# Tuning a minibinder against a group II intron maturase domain

The target is a group II intron maturase-specific domain-containing protein from Gammaproteobacteria, possibly just one domain of it.

Target sequence: MKRFKTRIKELTRRTTGRSLEQLIQPLKRYLTGWKSYYRLNQWSSLMRGLSRWIRRRLRSILWKQWKTGSKRYKELRSRGISKALAAQTVGSCHKQWRISYSPALNIALPNRLFTGLGLPELQAGDD

Starting binder, 89 residues: SEPAALALFLENVDLAFRAAIARRAGDFANSRRLRGELRALHDEAERIGAFERLPGGPDIPDEKKTDHDRRPERDFLDVVRFMREVIAQ

Co-folded model of the target and the binder:
Amino acid sequence: MKRFKTRIKELTRRTTGRSLEQLIQPLKRYLTGWKSYYRLNQWSSLMRGLSRWIRRRLRSILWKQWKTGSKRYKELRSRGISKALAAQTVGSCHKQWRISYSPALNIALPNRLFTGLGLPELQAGDD
Amino acid sequence: SEPAALALFLENVDLAFRAAIARRAGDFANSRRLRGELRALHDEAERIGAFERLPGGPDIPDEKKTDHDRRPERDFLDVVRFMREVIAQ
């Protein structure tokens, strides 16, 4: 489908940014409707799971974009992660998606950061 | 790319919710239209494997997977199931 290929190309162009804000910007058109979906009781659990999944994906994407151990260490340190924890996280991880739920990344890229960028606010136990 | 696949997936999810809301409101014409758009996008995305890397599961042997390894997959599959249910309405 030619329209589908055109859509993929457009989304790829819009998502080439490197900062978390730049990664979220093209997603905002879908995220703005989420608060309404949360209000519908039958879908609140589904939306919590989706929100949790998106945060982990974004953490994984950002970790992958940082690429080098040096860049990753610097980014963790600038976000308040201790030297010991930052070094441990950078040195121990071989699997990008698994690092997305590490203590270091959850502290460095907390849920409130995503909420401030438009992702729905989480209830207790979403993690 | 992974960011593009995520954006496409969220577009599919948005269509599913909008179709479900329209159906719940009795707007069956709009629900049918949105469901048709969702079916077309979802089927093409599955055909080319656009979403295969989104569940987030690396190649970890099943016996070594923890709940934290499996939760993102379950969250993703719950959403896929919802979209398929909307399509089937």

All structures here are modeled, so read every effect on binding as a prediction, not a measurement.

The binder's first helix lies along a largely nonpolar stretch of the target, from L11 and L27 past Y30 to Y37 and W43. Its second helix covers target F4. Its short third helix, the following loop and its fourth helix meet target W53, W97 and several arginines. Each step alters the template, meaning the best design so far.

## Step 1: F9N and D14N

Does the F9N, D14N variant hold the target more tightly?

Result: Seemingly not; its predicted grip loosens sharply. Both changes lie in the first helix. Binder N9 still touches target W53, and binder N14 keeps target Y30 while adding a hydrogen bond to target W34. Trading an aromatic ring for a small amide beside a tryptophan may be the cost, though the changes are not separated.

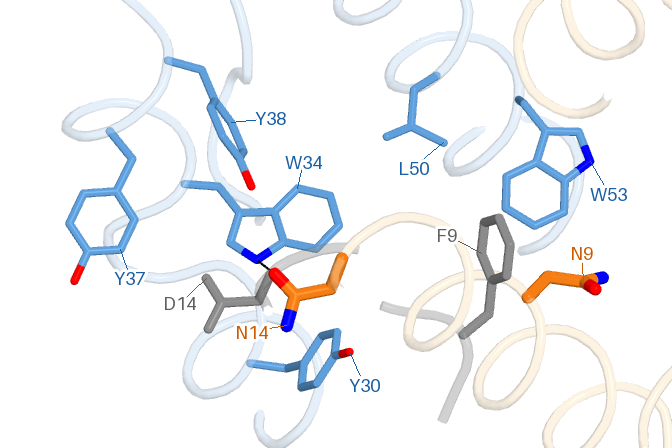
D14N and F9N near target Y30, W34 and W53, with old side chains gray, new ones orange and target residues blue. Dashes in these pictures mark polar contacts in a single prediction; the discussion ignores those that don't recur across predictions.

## Step 2: A7E

Could you say whether the binder attaches better after A7E?

Result: No, it is predicted to attach about as before. The first-helix alanine rests on target L11, and glutamate keeps that contact while reaching target P26. There appears to be room for a longer, charged side chain.

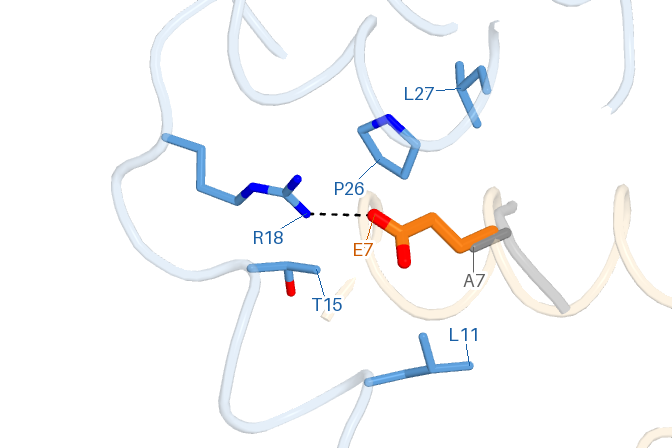
A7E with target L11, P26 and L27.

## Step 3: L6I, D14Y and P72F

Is the L6I, D14Y, P72F variant a stronger binder?

Result: No, it is predicted to be far weaker, and no reliable bound arrangement emerges. In the template, binder L6 sits against target L27, W53 and L58, binder D14 against target Y30, and fourth-helix P72 against target R56 and W97. The added rings might crowd the interface, but no contacts are available to confirm this.

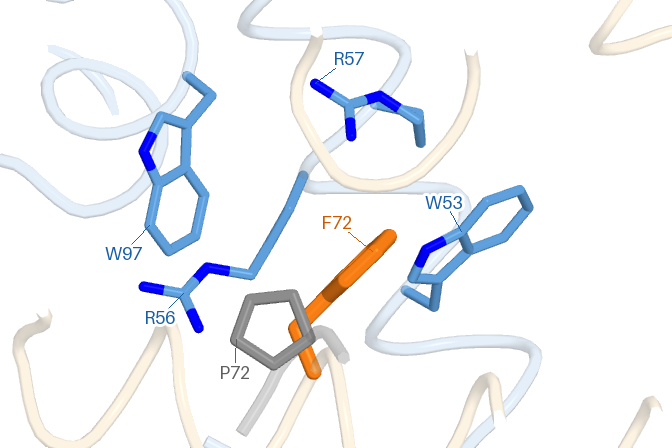
P72F near target R56 and W97, with the variant laid onto the earlier design's pose.

## Step 4: F17H

If F17H were the only difference from the template, would binding remain the same?

Result: No, it is expected to fall steeply, and the variant cannot be placed on the target with confidence. Binder F17, in the first helix, nestles among target Y37, W43, L46 and M47. Histidine is smaller and more polar, probably a poor match for this greasy pocket.

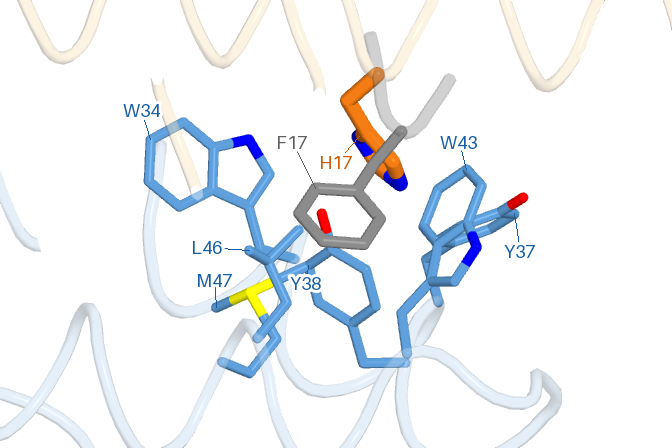
F17H with target Y37, W43, L46 and M47.

## Step 5: I21E

Does the I21E variant show enhanced affinity over the template?

Result: No, its computed affinity is comparable. One helical turn beyond binder F17, the isoleucine touches target Y37, L40 and W43, whereas glutamate keeps only Y37. Accepting a charge so easily suggests a partly exposed position.

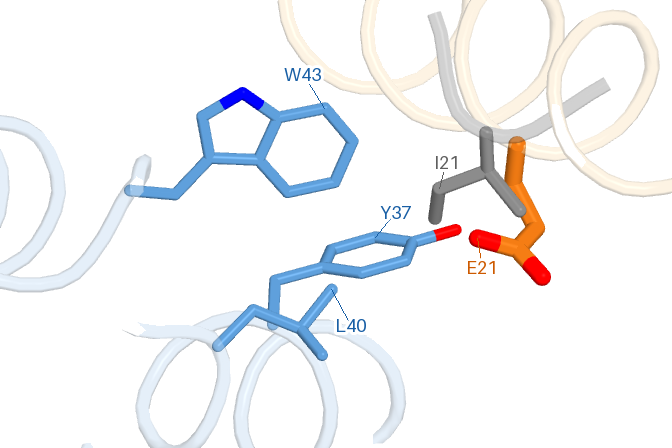
I21E with target Y37, L40 and W43.

## Step 6: L6I and I21M

Does the L6I, I21M variant grip the target more firmly?

Result: Seemingly not; its modeled grip stays similar. Binder I6 keeps target L27 and W53 and exchanges L58 for R57, while binder M21 keeps the isoleucine's partners. Both swaps preserve nonpolar character and rough size. L6I is therefore unlikely to explain step 3 by itself.

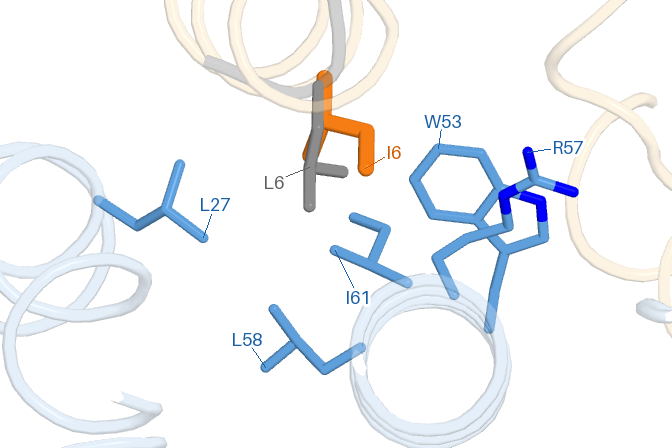
L6I with target L27, W53, R57 and L58.

## Step 7: S1T and F17Y

After S1T and F17Y, does the binder attach better?

Result: No, it is predicted to attach much less well. The binder's terminal serine only grazes target T12 and T15, and threonine makes no lasting contact. Binder Y17 stays against target Y37, W43 and M47 but loses L46. Given step 4, the likelier cause is a polar hydroxyl in that pocket, although F17Y is not tested alone.

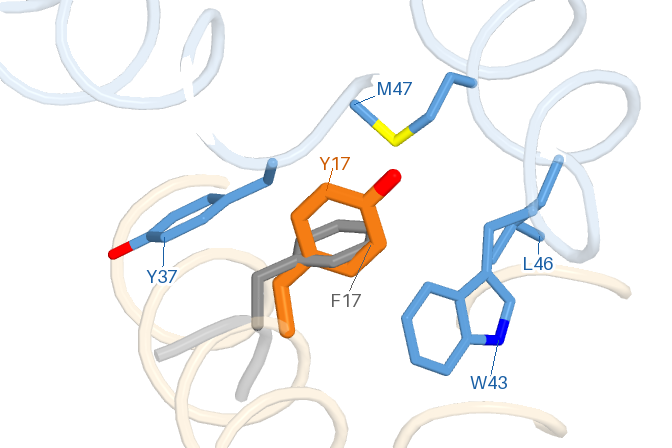
F17Y with target Y37, W43, L46 and M47.

## Step 8: G57N

Is the G57N variant a stronger binder?

Result: Yes, it is predicted to be stronger. The loop glycine hardly reaches target W97, whereas asparagine lies against it. Nearby, binder G56 and K64 gain backbone hydrogen bonds to target R57 and R98, respectively, and binder H68 hydrogen-bonds to target Y101. The new side chain may settle the loop onto this surface. G57N joins the template.

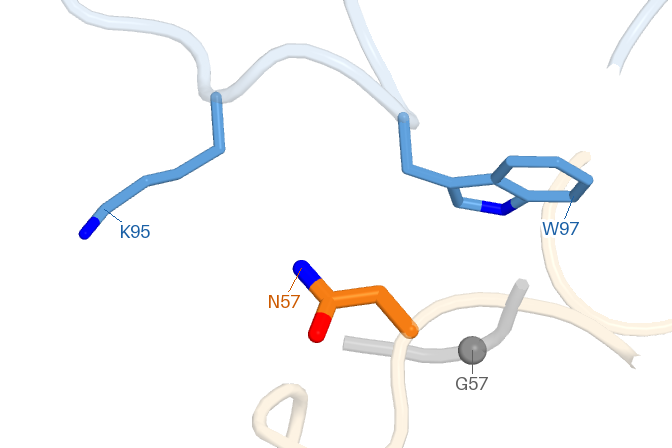
G57N with target K95 and W97.

## Step 9: I21Y and R53M

With I21Y and R53M as the only differences from the template, would binding remain the same?

Result: No, it is expected to decrease. Binder Y21 keeps target Y37, L40 and W43, and third-helix M53 keeps the backbone hydrogen bond to target R57. Elsewhere, binder L6 and L8 lose target L27 and L11, respectively. The contacts at the changed positions do not explain the decline.

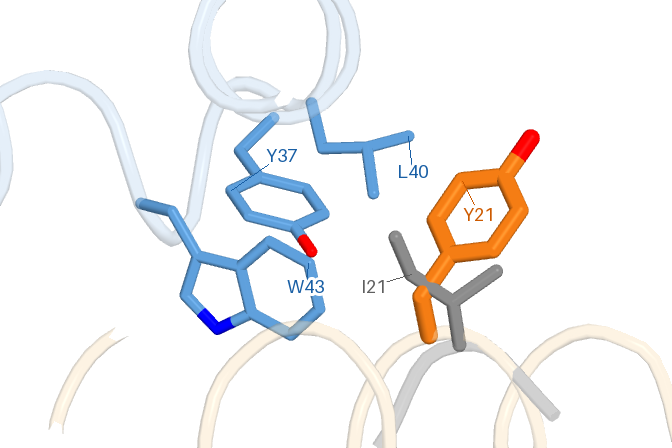
I21Y with target Y37, L40 and W43.

## Step 10: A7E, P55Y and P72S

Does the A7E, P55Y, P72S variant show enhanced affinity?

Result: Yes, its computed affinity is enhanced. Binder E7 leaves target L11 for L27 and forms a salt bridge with target R29. In the loop, binder Y55 gives up the proline's backbone hydrogen bond to target W53 and just brushes target R57. Binder S72 stays against target W97 and hydrogen-bonds to target R56, which also gains a salt bridge from binder D69.

Polar partners plausibly suit these arginines, but no single change can be credited, and A7E alone made little difference earlier. All three enter the template.

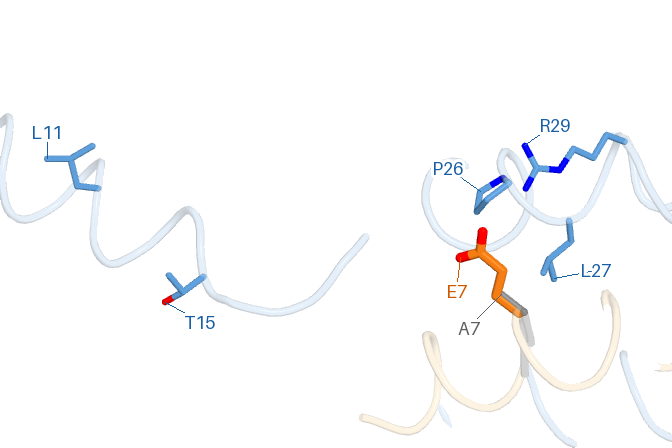
A7E with target L11, L27 and R29.

## Step 11: F9D

Does the F9D variant hold the target more tightly?

Result: Seemingly not; its predicted grip loosens drastically, leaving no dependable binding pose. Aspartate replaces the ring that lies on target W53 with a small, charged group that is costly to bury. Together with step 1, this suggests that binder position 9 needs a large nonpolar side chain.

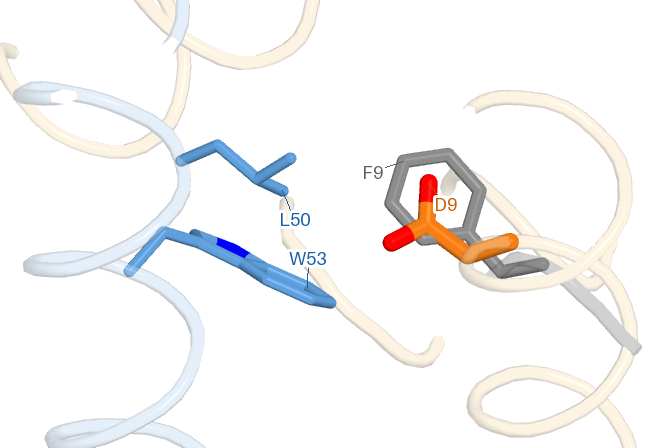
F9D near target L50 and W53, with the variant laid onto the earlier design's pose.

## Step 12: D14F, R24Y and G56I

Could you say whether the binder attaches better after D14F, R24Y and G56I?

Result: No, it is predicted to attach less well. Binder F14 extends beyond target Y30 to W34 and Y37. However, first-helix Y24 loses the arginine's hydrogen bond to target Q42, and loop I56 loses the glycine's backbone hydrogen bond to target W97. These losses, or a stiffer loop, may outweigh the extra packing.

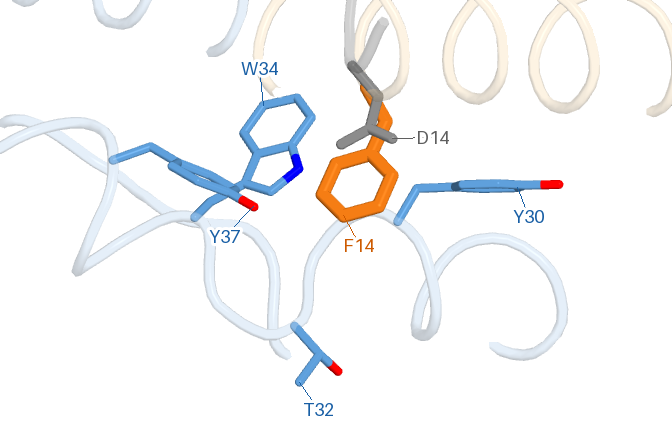
D14F with target Y30, W34 and Y37.

## Step 13: P3Y, R71M and F82R

Is the P3Y, R71M, F82R variant a stronger binder?

Result: No, it is predicted to be much weaker, and it docks differently. Binder P3 rests on target L23, while the tyrosine instead meets target K9, T12, R13, W53 and R57. In the fourth helix, M71 removes a positive charge beside target R52 but scarcely touches it, and R82 keeps target W43 while losing L46. A charge on that nonpolar patch may hurt, but the shifted pose obscures the cause.

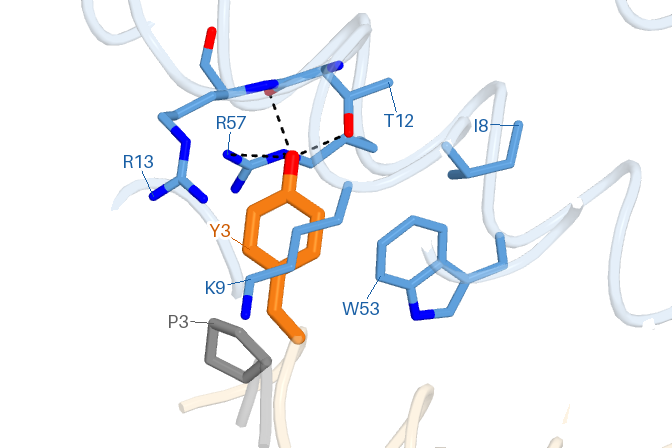
P3Y with target T12, R13, W53 and R57, with the old binder laid onto the new pose.

## Step 14: I21Y and K64E

If only I21Y and K64E differed from the template, would binding remain the same?

Result: No, it is expected to increase. Binder Y21 adds target L40 to the isoleucine's current partners, Y37 and W43. In the loop, binder E64 replaces a backbone hydrogen bond to target R98 with a salt bridge. The charge reversal is an appealing explanation, since I21Y also appears in the weaker step 9 variant, but neither change is isolated. Both pass into the template.

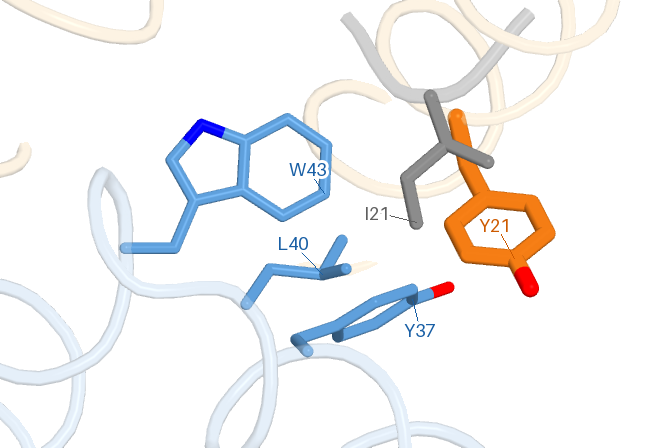
I21Y with target Y37, L40 and W43.

## Step 15: D14S, R18Q and R24W

Does the D14S, R18Q, R24W variant show enhanced affinity?

Result: No, its computed affinity is comparable. Along the first helix, binder S14 still touches target Y30, and binder Q18 skims target Y37 as the arginine does. Binder W24 keeps target L40 but loses the hydrogen bond to target Q42. That bond therefore looks dispensable, making it a less likely explanation for step 12.

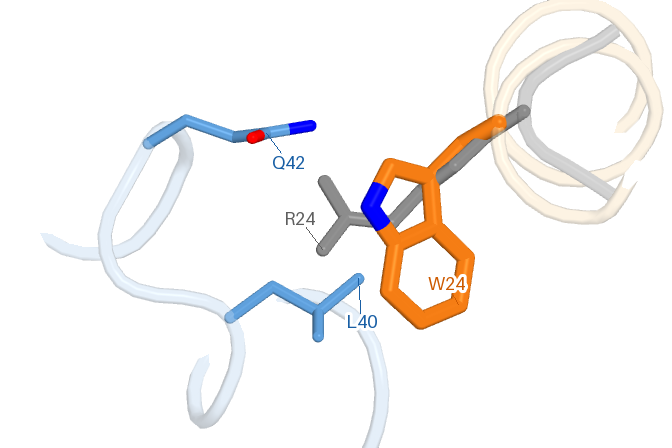
R24W with target L40 and Q42.

## Step 16: A20L, A45M and R47A

Does the A20L, A45M, R47A variant grip more firmly?

Result: Seemingly not; its modeled grip loosens. Binder L20 touches target W43, as the alanine does. In the second helix, M45 makes fuller contact with target F4, and position 47 stays clear of the target. Meanwhile, binder F17 loses target Y37, and binder E2 loses its salt bridge to target K64. Added bulk may nudge the first helix out of place.

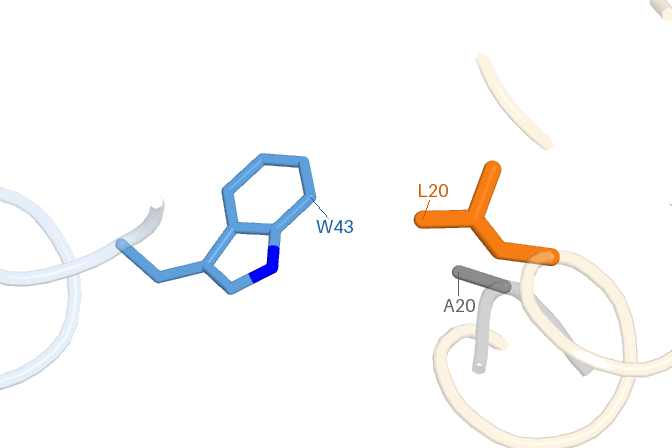
A20L with target W43.

## Step 17: D75Y and F76M

After D75Y and F76M, does the binder attach better?

Result: No, it is predicted to attach less well. In the fourth helix, Y75 packs against target L46, G49 and L50 and gains backbone hydrogen bonds, but sacrifices the aspartate's salt bridge to target R52. Binder M76 still touches target W53, though without an aromatic ring. Binder D69 also loses its salt bridge to target R56. The new packing apparently cannot replace the charge pairs, the ring, or both.

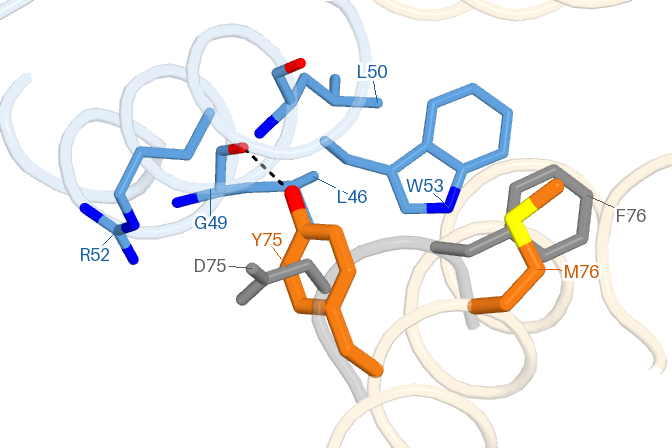
D75Y and F76M with target L46, L50, R52 and W53.

## Step 18: L6V, R53A and I60L

Is the L6V, R53A, I60L variant a stronger binder?

Result: No, it is predicted to be weaker. Binder V6 loses target L27, W53 and L58, keeping only R57. Binder position 53 has little contact before or after. In the loop, the isoleucine lies on target W97 and R98, whereas leucine merely grazes R98. Thinner packing at binder positions 6 and 60 is a plausible cause.

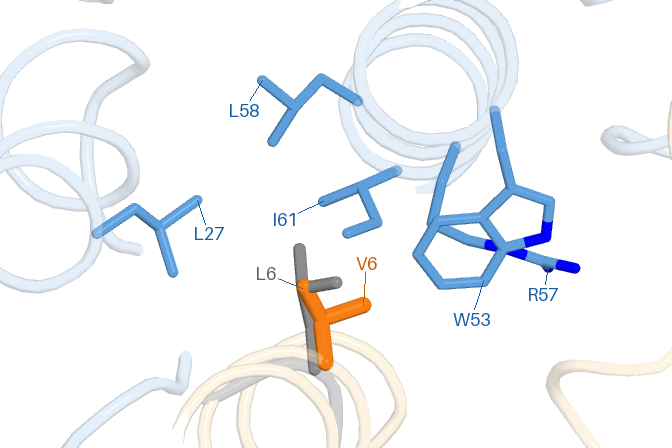
L6V with target L27, W53, R57 and L58.

## Step 19: Y21A, L41M and R53K

With Y21A, L41M and R53K as the only differences, would binding remain the same?

Result: No, it is expected to decrease. Binder A21 keeps target Y37 and W43 but cannot reach L40. Second-helix M41 stays on target F4, and binder K53 gains a backbone hydrogen bond to target R57. Lost bulk at position 21 may matter, yet I21E lost L40 with little effect, so the contacts leave the cause open.

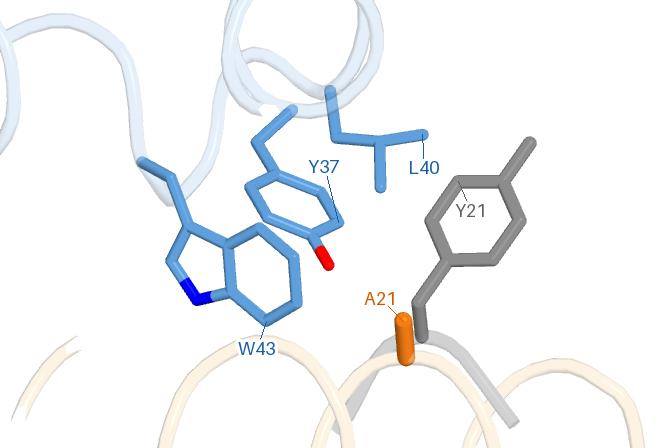
Y21A with target Y37, L40 and W43.

## The final design

The best design is the step 14 template, carrying A7E, I21Y, P55Y, G57N, K64E and P72S. It is predicted to bind far better than the start, with a confidently modeled interface.

Final sequence: SEPAALELFLENVDLAFRAAYARRAGDFANSRRLRGELRALHDEAERIGAFERLYGNPDIPDEEKTDHDRRSERDFLDVVRFMREVIAQ

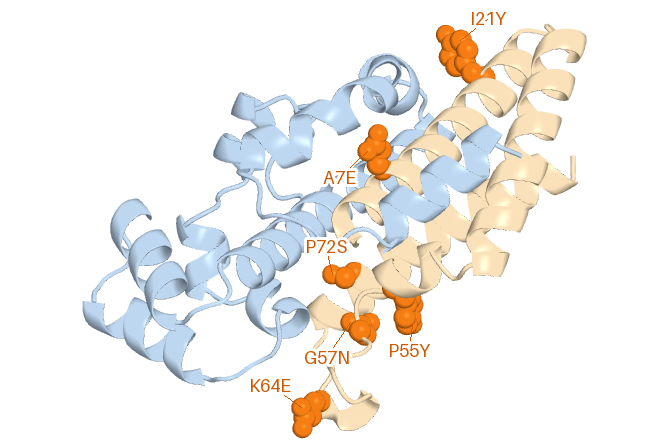
The whole final complex, with the target pale blue, the binder pale orange and side chains that differ from the start as orange spheres.

## What this target wants from a binder

The predictions favor a nonpolar core along the binder's first helix. Binder F9 on target W53 and binder F17 among target Y37, W43, L46 and M47 have the clearest support, and every variant making either more polar fares far worse. Binder position 6 appears to suit leucine or isoleucine, while position 21 accepts varied side chains. Position 14 tolerates aspartate or serine, and neither variant with a ring there does well.

Around that core, the predictions favor asparagine at binder position 57, against target W97, and acidic or polar partners for the target's arginines. In the final design, binder E64 pairs with target R98, binder D69 and S72 with target R56, and binder D75 with target R52, although none of these pairings is tested alone.

The models argue against polar groups in the aromatic core and, more tentatively, against trading salt bridges for bulk or shrinking binder L6. They also advise caution at binder R53, since every variant replacing it is predicted to be weaker, always alongside other changes.